The starting design is a nanobody set against an AAA domain protein from Acinetobacter, which it meets with CDR2, CDR3 and part of its framework. Every complex here is a computed model, and every binding outcome is a prediction drawn from such models.

Target sequence: MKILVTGRPASGKSIFAKHLKTEYPDFTIIESDDCGLDRKWFYTSIKNTENCIVVVQHKKLIQVPIEFDKSYECTRLSNDMFQVNDGSNVEFFEFSKM

Starting nanobody: QVQLQESGGGLVQAGGSLRLSCAASGFTDSGAPMGWYRQAPGKEREFVAWIYRAGVLDYADSVKGRFTISRDNAKNTVYLQMNSLKPEDTAVYYCARDRGGSESDLLYWGQGTQVTVSS

The predicted pose of the binder on its target:
Amino acid sequence: MKILVTGRPASGKSIFAKHLKTEYPDFTIIESDDCGLDRKWFYTSIKNTENCIVVVQHKKLIQVPIEFDKSYECTRLSNDMFQVNDGSNVEFFEFSKM
Amino acid sequence: QVQLQESGGGLVQAGGSLRLSCAASGFTDSGAPMGWYRQAPGKEREFVAWIYRAGVLDYADSVKGRFTISRDNAKNTVYLQMNSLKPEDTAVYYCARDRGGSESDLLYWGQGTQVTVSS
Repeated sequence: MKILVTGRPASGKSIFAKHLKTEYPDFTIIESDDCGLDRKWFYTSIKNTENCIVVVQHKKLIQVPIEFDKSYECTRLSNDMFQVNDGSNVEFFEFSKM
Repeated sequence: QVQLQESGGGLVQAGGSLRLSCAASGFTDSGAPMGWYRQAPGKEREFVAWIYRAGVLDYADSVKGRFTISRDNAKNTVYLQMNSLKPEDTAVYYCARDRGGSESDLLYWGQGTQVTVSS
């Protein structure tokens, strides 16, 4: 199962990915900024990991065809709050409670 | 030591233009994502524009078609060309840069440059 988490810089996406890992403890978090300068590692890691949470700042940064079973978009609302949109529902989160 | 230095702010009449610059120094990753945020008095800091590693650009809806972000990696500098300025664009503009590592939400910040748009 592959989960996508997207969001602009400072959107809460990395925090939300860690929150998902409490529900999916055996999933690997693969974040684009962990790739440094080598995007091949990023795509190879996704391909070779059946159960993963992929974290990117923007969907256009995924330049190969990958199907995701779930997608979440994080948007910062304030210094204290962000929202997560799964395409059907919007849920609200406090940075301090995460 | 790393540093982000903004310049190009000032006073401009509505409909005018300004070009902001952000010079980055002390960073080893010349391709790190960078961009701009702004903060008007009494408001939260808000997203303006961003350049990602792959050259993907992102803009806030309120500035699309008016602002253009660009970058010169040889100079380690990011620019914000602001056209058709409105009084609601009045803010302190902050340069920001990705910190890298496992936390993609962490940013380095500049000190900010004031942009004032008069009617």

Numbering runs sequentially along each chain. The binder's Tyr37, Trp50 and Leu107 gather around target Pro9, while its Phe47 and Asp58 engage target Arg8. Binder Tyr52 and Val56 cover the target stretch from Gln57 to Leu61, and in CDR3, Ser104 and Asp105 form hydrogen bonds around target Lys13 and Ser14.

Round 1 makes R53K in CDR2, where the arginine only grazes target Gly36. In silico, the mutation should leave affinity about the same. The lysine just brushes target Asp34, so one marginal contact seems to replace another.

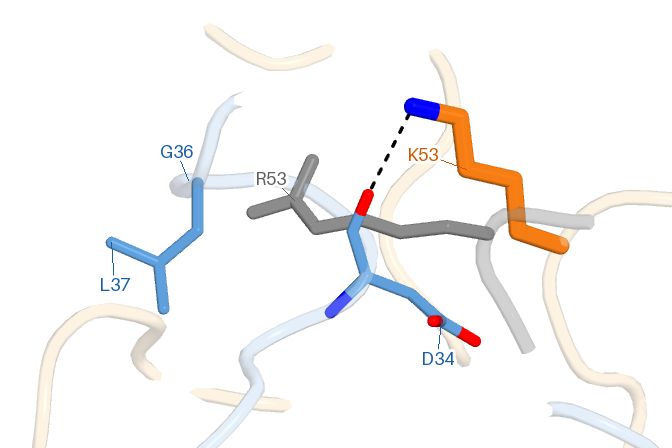
R53K near target Asp34, Gly36 and Leu37, with the old side chain gray, the new one orange and target residues blue. Only one of the repeated predictions is pictured each time, with dashes for its possible hydrogen bonds; the text counts only contacts that most of the models share.

Round 2 tries L107F, at a CDR3 leucine resting on target Pro9. The predicted change in binding is a decrease. The variant cannot be placed reliably, so it is only a guess that the ring is too bulky.

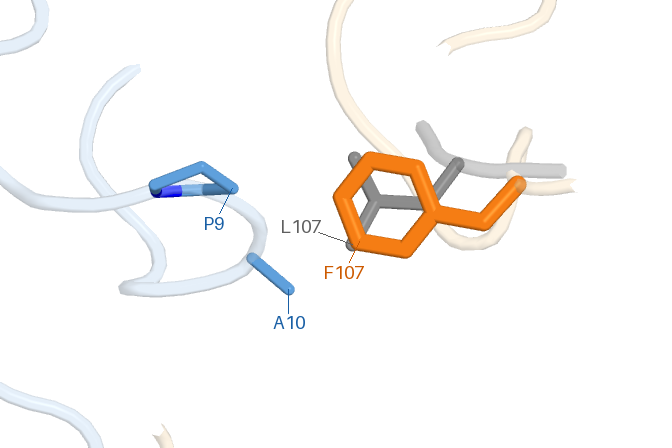
L107F beside target Pro9 and Ala10.

Round 3 makes D105Q. This CDR3 aspartate hydrogen-bonds to the target backbone from Ala10 to Ser14 and pairs with target Lys13. Introducing glutamine is predicted to leave affinity roughly unchanged. It holds no steady contact, and binder Ser104 lets go of target Glu31. The contacts do not explain why these losses cost so little.

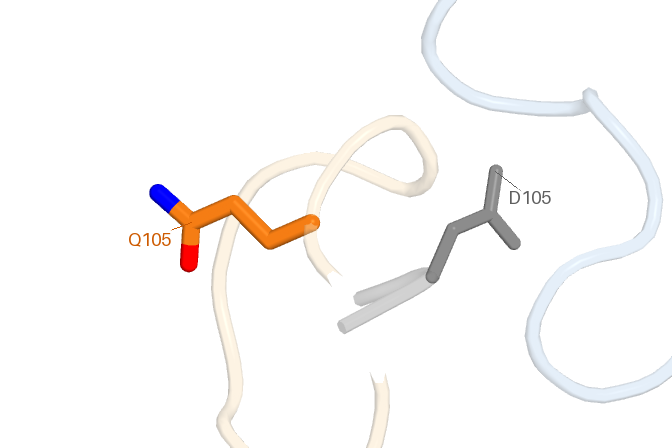
D105Q, with the old binder laid onto the new pose and no target residue close enough to draw.

Round 4 tests D58R in CDR2, where the aspartate forms a salt bridge with target Arg8 and lies against target His58. In silico, this should lower affinity sharply. No dependable pose emerges, but a positive charge facing Arg8 would plausibly turn attraction into repulsion.

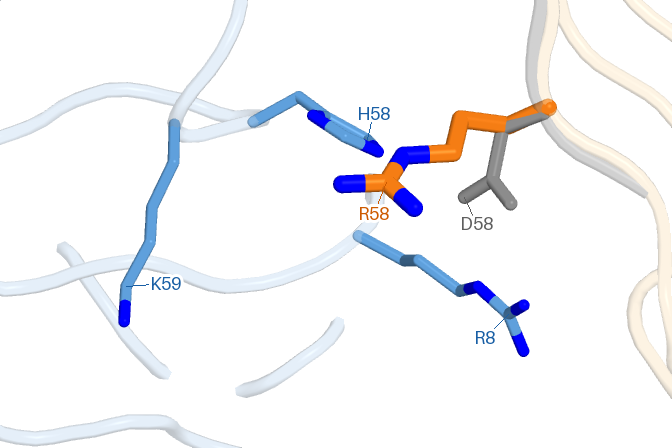
D58R laid onto the earlier design's pose, with target Arg8, His58 and Lys59.

Round 5 returns to the leucine on target Pro9 with L107D. Computed binding weakens, and the pose is uncertain. A carboxylate is probably a poor partner for the nonpolar proline ring. Together with round 2, this suggests a preference for a medium-sized aliphatic side chain.

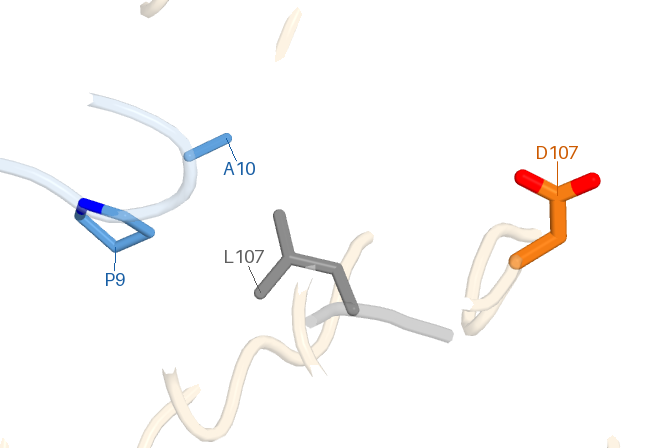
L107D laid onto the earlier design's pose, with target Pro9 and Ala10.

Round 6 makes S104H, at the serine that hydrogen-bonds to target Lys13, Ser14 and Glu31. Introducing histidine leaves predicted affinity about where it was. The ring only skims target Ser14, so the serine's bonds appear dispensable.

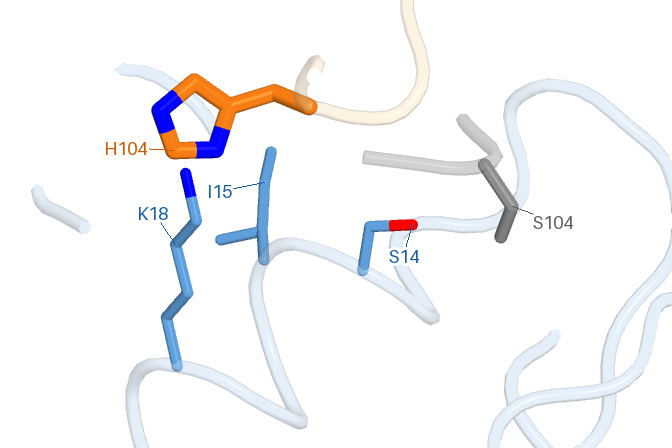
S104H, with the old binder laid onto the new pose, near target Ser14, Ile15 and Lys18.

Round 7 tries S30N, at a CDR1 serine with no lasting target contact. In silico, affinity should hardly move. The asparagine finds no partner either, as suits a position outside the interface.

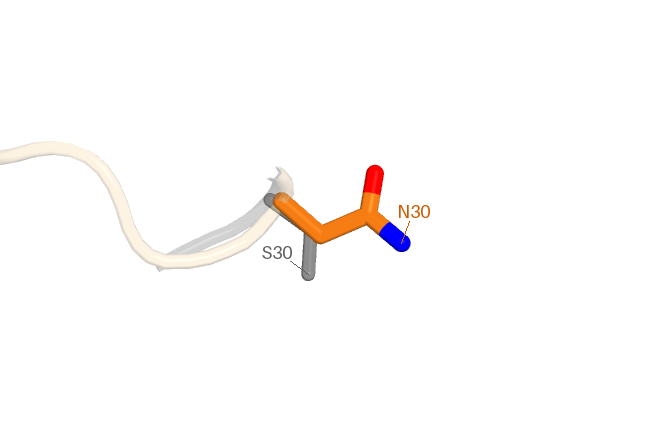
S30N, with no target residue close enough to draw.

Round 8 makes S102R in CDR3, where the serine lightly touches target Ser14 and Glu31. The predicted change in binding is negligible. The arginine lies against target Trp41, while binder Glu103 loses its salt bridge to target Lys18, possibly an even trade. The starting design remains the best design so far.

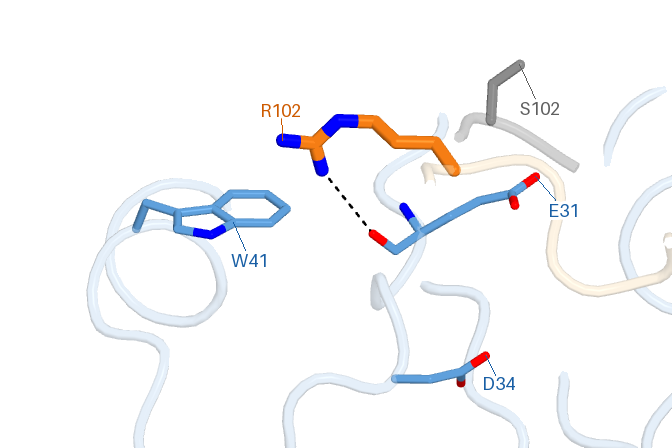
S102R with target Glu31, Asp34 and Trp41.

Round 9 tests W50M, at the CDR2 tryptophan that sits on target Pro9. Introducing methionine raises predicted affinity, and the mutation is carried forward. Met50 keeps the proline contact, binder Tyr52 now reaches that proline too, and binder Val56 gains target His58, although a few polar contacts go. A slimmer, flexible side chain may let its neighbours settle closer.

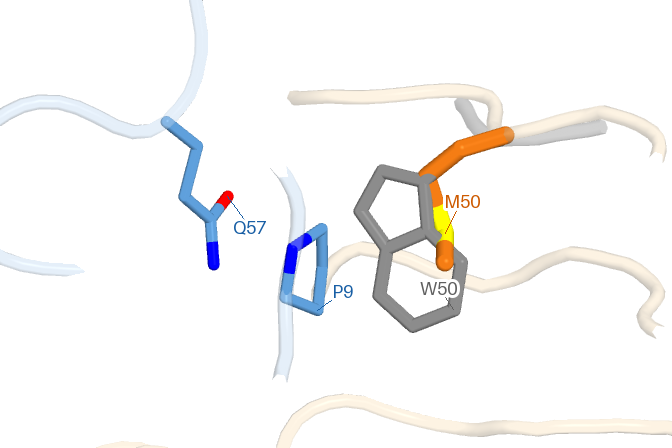
W50M with target Pro9 and Gln57.

Round 10 makes D98E in CDR3, where the aspartate hydrogen-bonds to target Gln57. In silico, this should raise affinity, and it joins the best design so far. The glutamate keeps that bond and adds packing against target Pro9 and Gln57. The extra reach may help, despite bringing its charge near target Asp33.

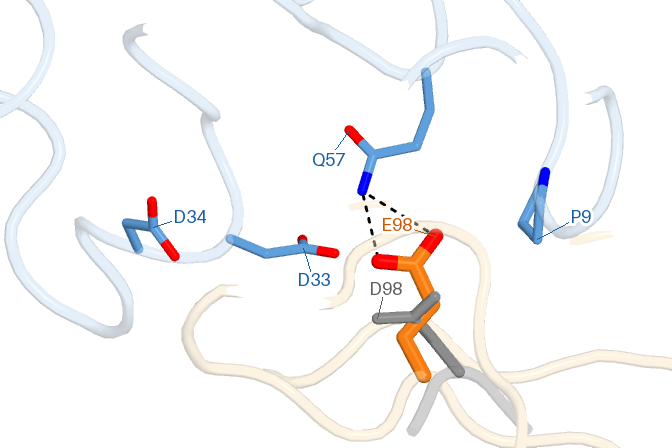
D98E among target Pro9, Asp33, Asp34 and Gln57.

Round 11 tries D58E, at the aspartate that touches target Arg8 and His58. The predicted change in binding is a decrease. The salt bridge survives, but packing on both residues goes, as does the backbone hydrogen bond from binder Tyr59 to target Arg8. Gains elsewhere do not compensate, suggesting that length matters here as well as charge.

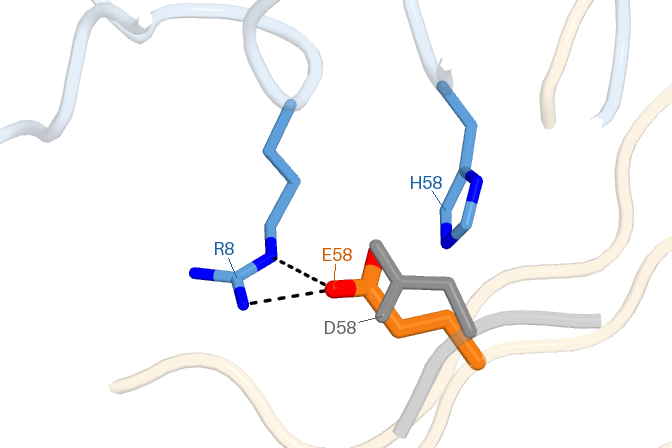
D58E with target Arg8 and His58.

Round 12 repeats S102R, now with the serine's backbone bonded to target Asp34. Introducing arginine leaves expected affinity about level. It makes only glancing contact with target Glu31 and Asp34, apparently forming no firm ion pair.

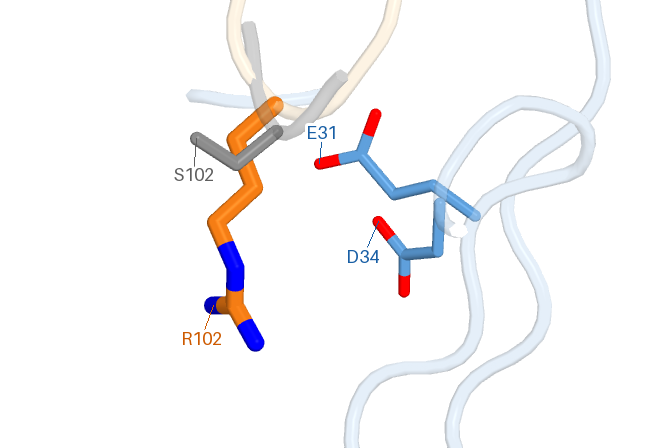
S102R near target Glu31 and Asp34.

Round 13 makes A54W in CDR2, where the alanine scarcely reaches target Gln63. In silico, the mutation should raise affinity, and it is kept. The tryptophan packs against target Arg39, Phe42 and Leu61 and hydrogen-bonds to the backbone of target Leu37. An indole offers both a broad nonpolar face and an NH donor, which likely suits this patch. Binder Glu98 also gains a salt bridge to target Lys13.

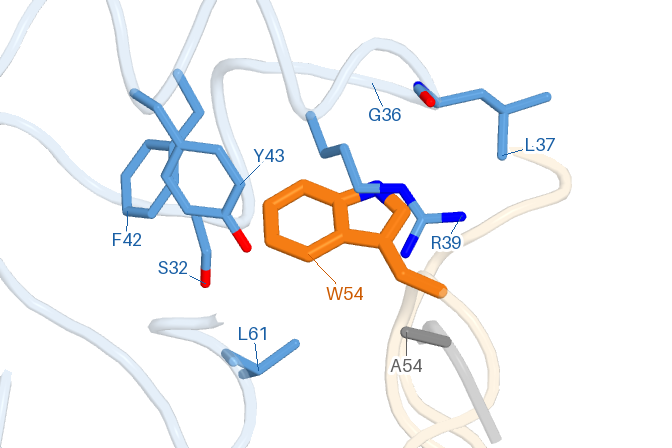
A54W with target residues including Leu37, Arg39, Phe42 and Leu61.

Round 14 tests Y52E, at the CDR2 tyrosine spanning target Pro9, Gln57, His58 and Leu61. The computed change in binding is a large decrease. Of those four, the glutamate keeps only Gln57. A smaller, charged side chain probably cannot stand in for a ring that bridges two target segments.

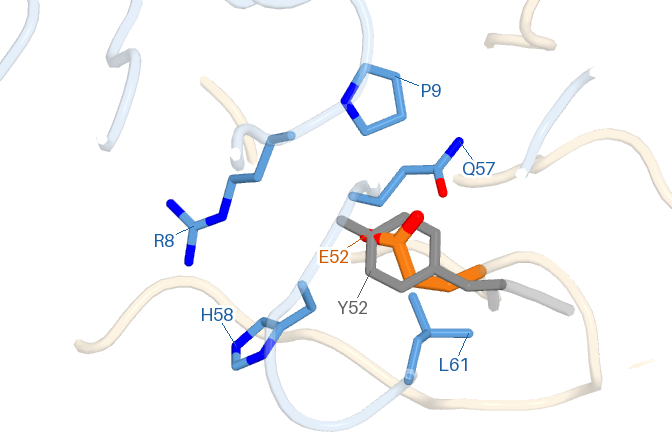
Y52E with target Arg8, Pro9, Gln57, His58 and Leu61.

Round 15 makes W54G, at the tryptophan lying against target Arg39, Phe42 and Leu61. Introducing glycine lowers predicted affinity greatly. It has no steady target contact, and the neighbouring bonds gained in round 13 disappear. With alanine also behind tryptophan, filling this patch looks important.

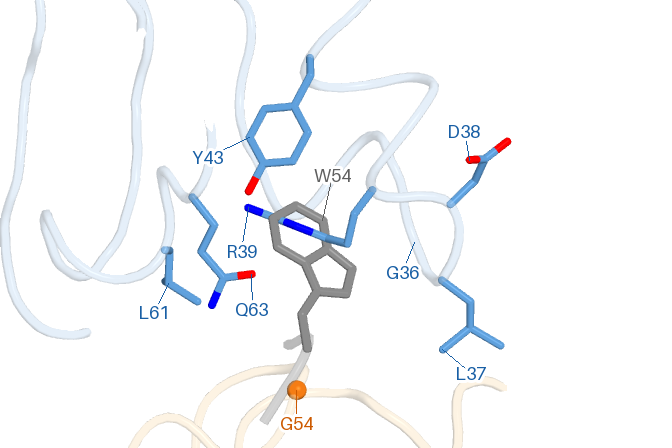
W54G with target residues including Leu37, Arg39, Tyr43 and Leu61.

Round 16 tries E98N. The glutamate touches target Pro9 and Gln57, pairs with target Lys13 and sits near target Asp33. In silico, affinity should stay about the same, and Glu98 is retained. The asparagine hydrogen-bonds to Asp33 instead. Trading repulsion for a bond may offset the lost contacts, so neither the charge nor the length of glutamate seems essential.

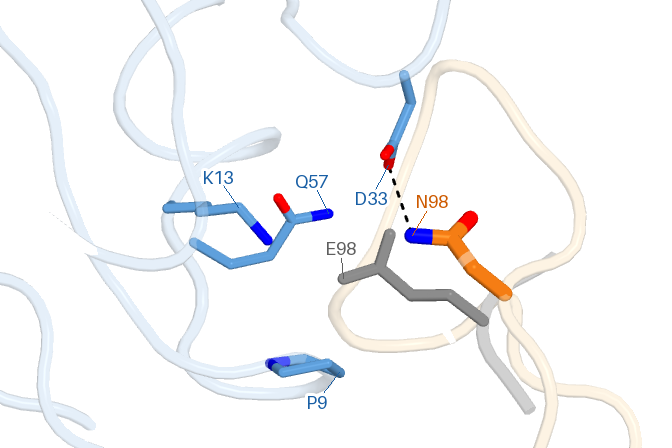
E98N with target Pro9, Lys13, Asp33 and Gln57.

Round 17 revisits S104H, with the serine now bonded to target Ser14 and Glu31. Predicted binding shows little change. The histidine keeps both bonds and adds packing that extends to target Asp33, yet the position again seems indifferent to the swap. Serine stays.

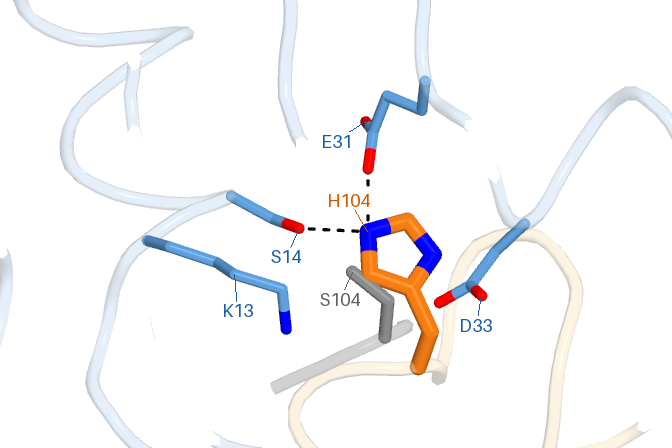
S104H with target Lys13, Ser14, Glu31 and Asp33.

Round 18 makes R53K/L107I. The arginine now bonds to the backbone of target Ser32, Asp33 and Gly36 and forms a salt bridge with Asp33, while the leucine rests on target Pro9 and Ala10. Introducing the pair increases predicted affinity, and both are carried forward. The lysine keeps the Ser32 and Gly36 bonds, gives up Asp33 and touches target Leu37. The isoleucine keeps the leucine's partners, and binder Trp54 adds contacts with target Leu37 and Gln63. CDR2 may seat better, but neither mutation can take the credit: R53K alone was neutral in an earlier design, and L107I is untested alone.

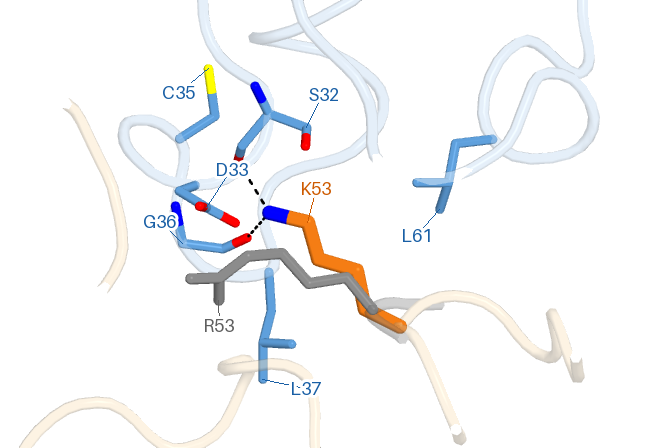
R53K with target residues including Ser32, Asp33, Gly36 and Leu37.

Round 19 tests V56M, at the CDR2 valine nestled against target His58, Lys60 and Leu61. In silico, this should lower affinity steeply. The methionine touches the same three residues, but binder Trp54 loses its bond to target Gln63 and binder Asp58 comes off target His58. The longer chain may displace its neighbours, though the contacts hardly explain so large a drop.

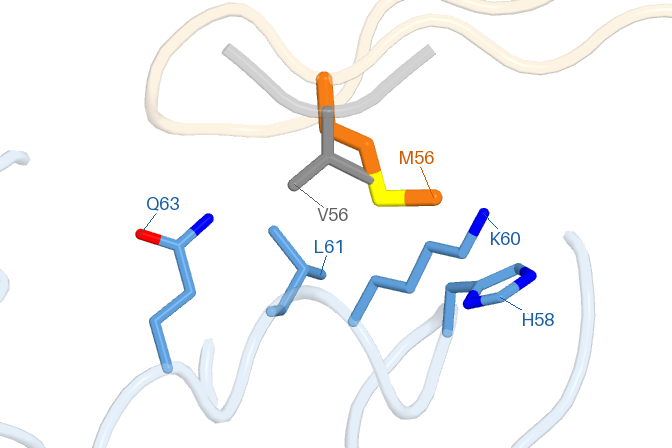
V56M with target His58, Lys60, Leu61 and Gln63.

The best design overall comes from round 18 and carries W50M/R53K/A54W/D98E/L107I. It is predicted to bind far better than the starting design, and its interface is modelled with confidence.

Final nanobody: QVQLQESGGGLVQAGGSLRLSCAASGFTDSGAPMGWYRQAPGKEREFVAMIYKWGVLDYADSVKGRFTISRDNAKNTVYLQMNSLKPEDTAVYYCARERGGSESDLIYWGQGTQVTVSS

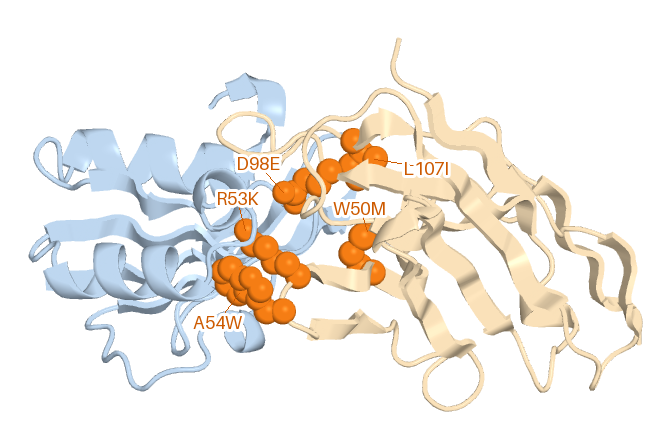
The whole final complex, with the target pale blue, the binder pale orange and side chains that differ from the start as orange spheres.

The predictions favor an interface carried mainly by CDR2. They call for tryptophan at binder position 54 against target Arg39, Phe42 and Leu61, tyrosine at 52 between target Pro9 and His58, a compact valine at 56, and a short acid at 58 facing target Arg8. Around target Pro9 they prefer methionine to tryptophan at binder position 50, a medium aliphatic residue at 107, and glutamate at 98, where asparagine does about as well. Lysine at 53 is favored in combination with isoleucine at 107.

Binder positions 30, 102, 104 and 105 tolerate the mutations tried, even where many hydrogen bonds are lost. The changes to avoid, by these predictions, are reversing the charge or lengthening the side chain at 58, putting an acid at 52 or 107, placing phenylalanine at 107 or methionine at 56, and stripping the side chain from 54.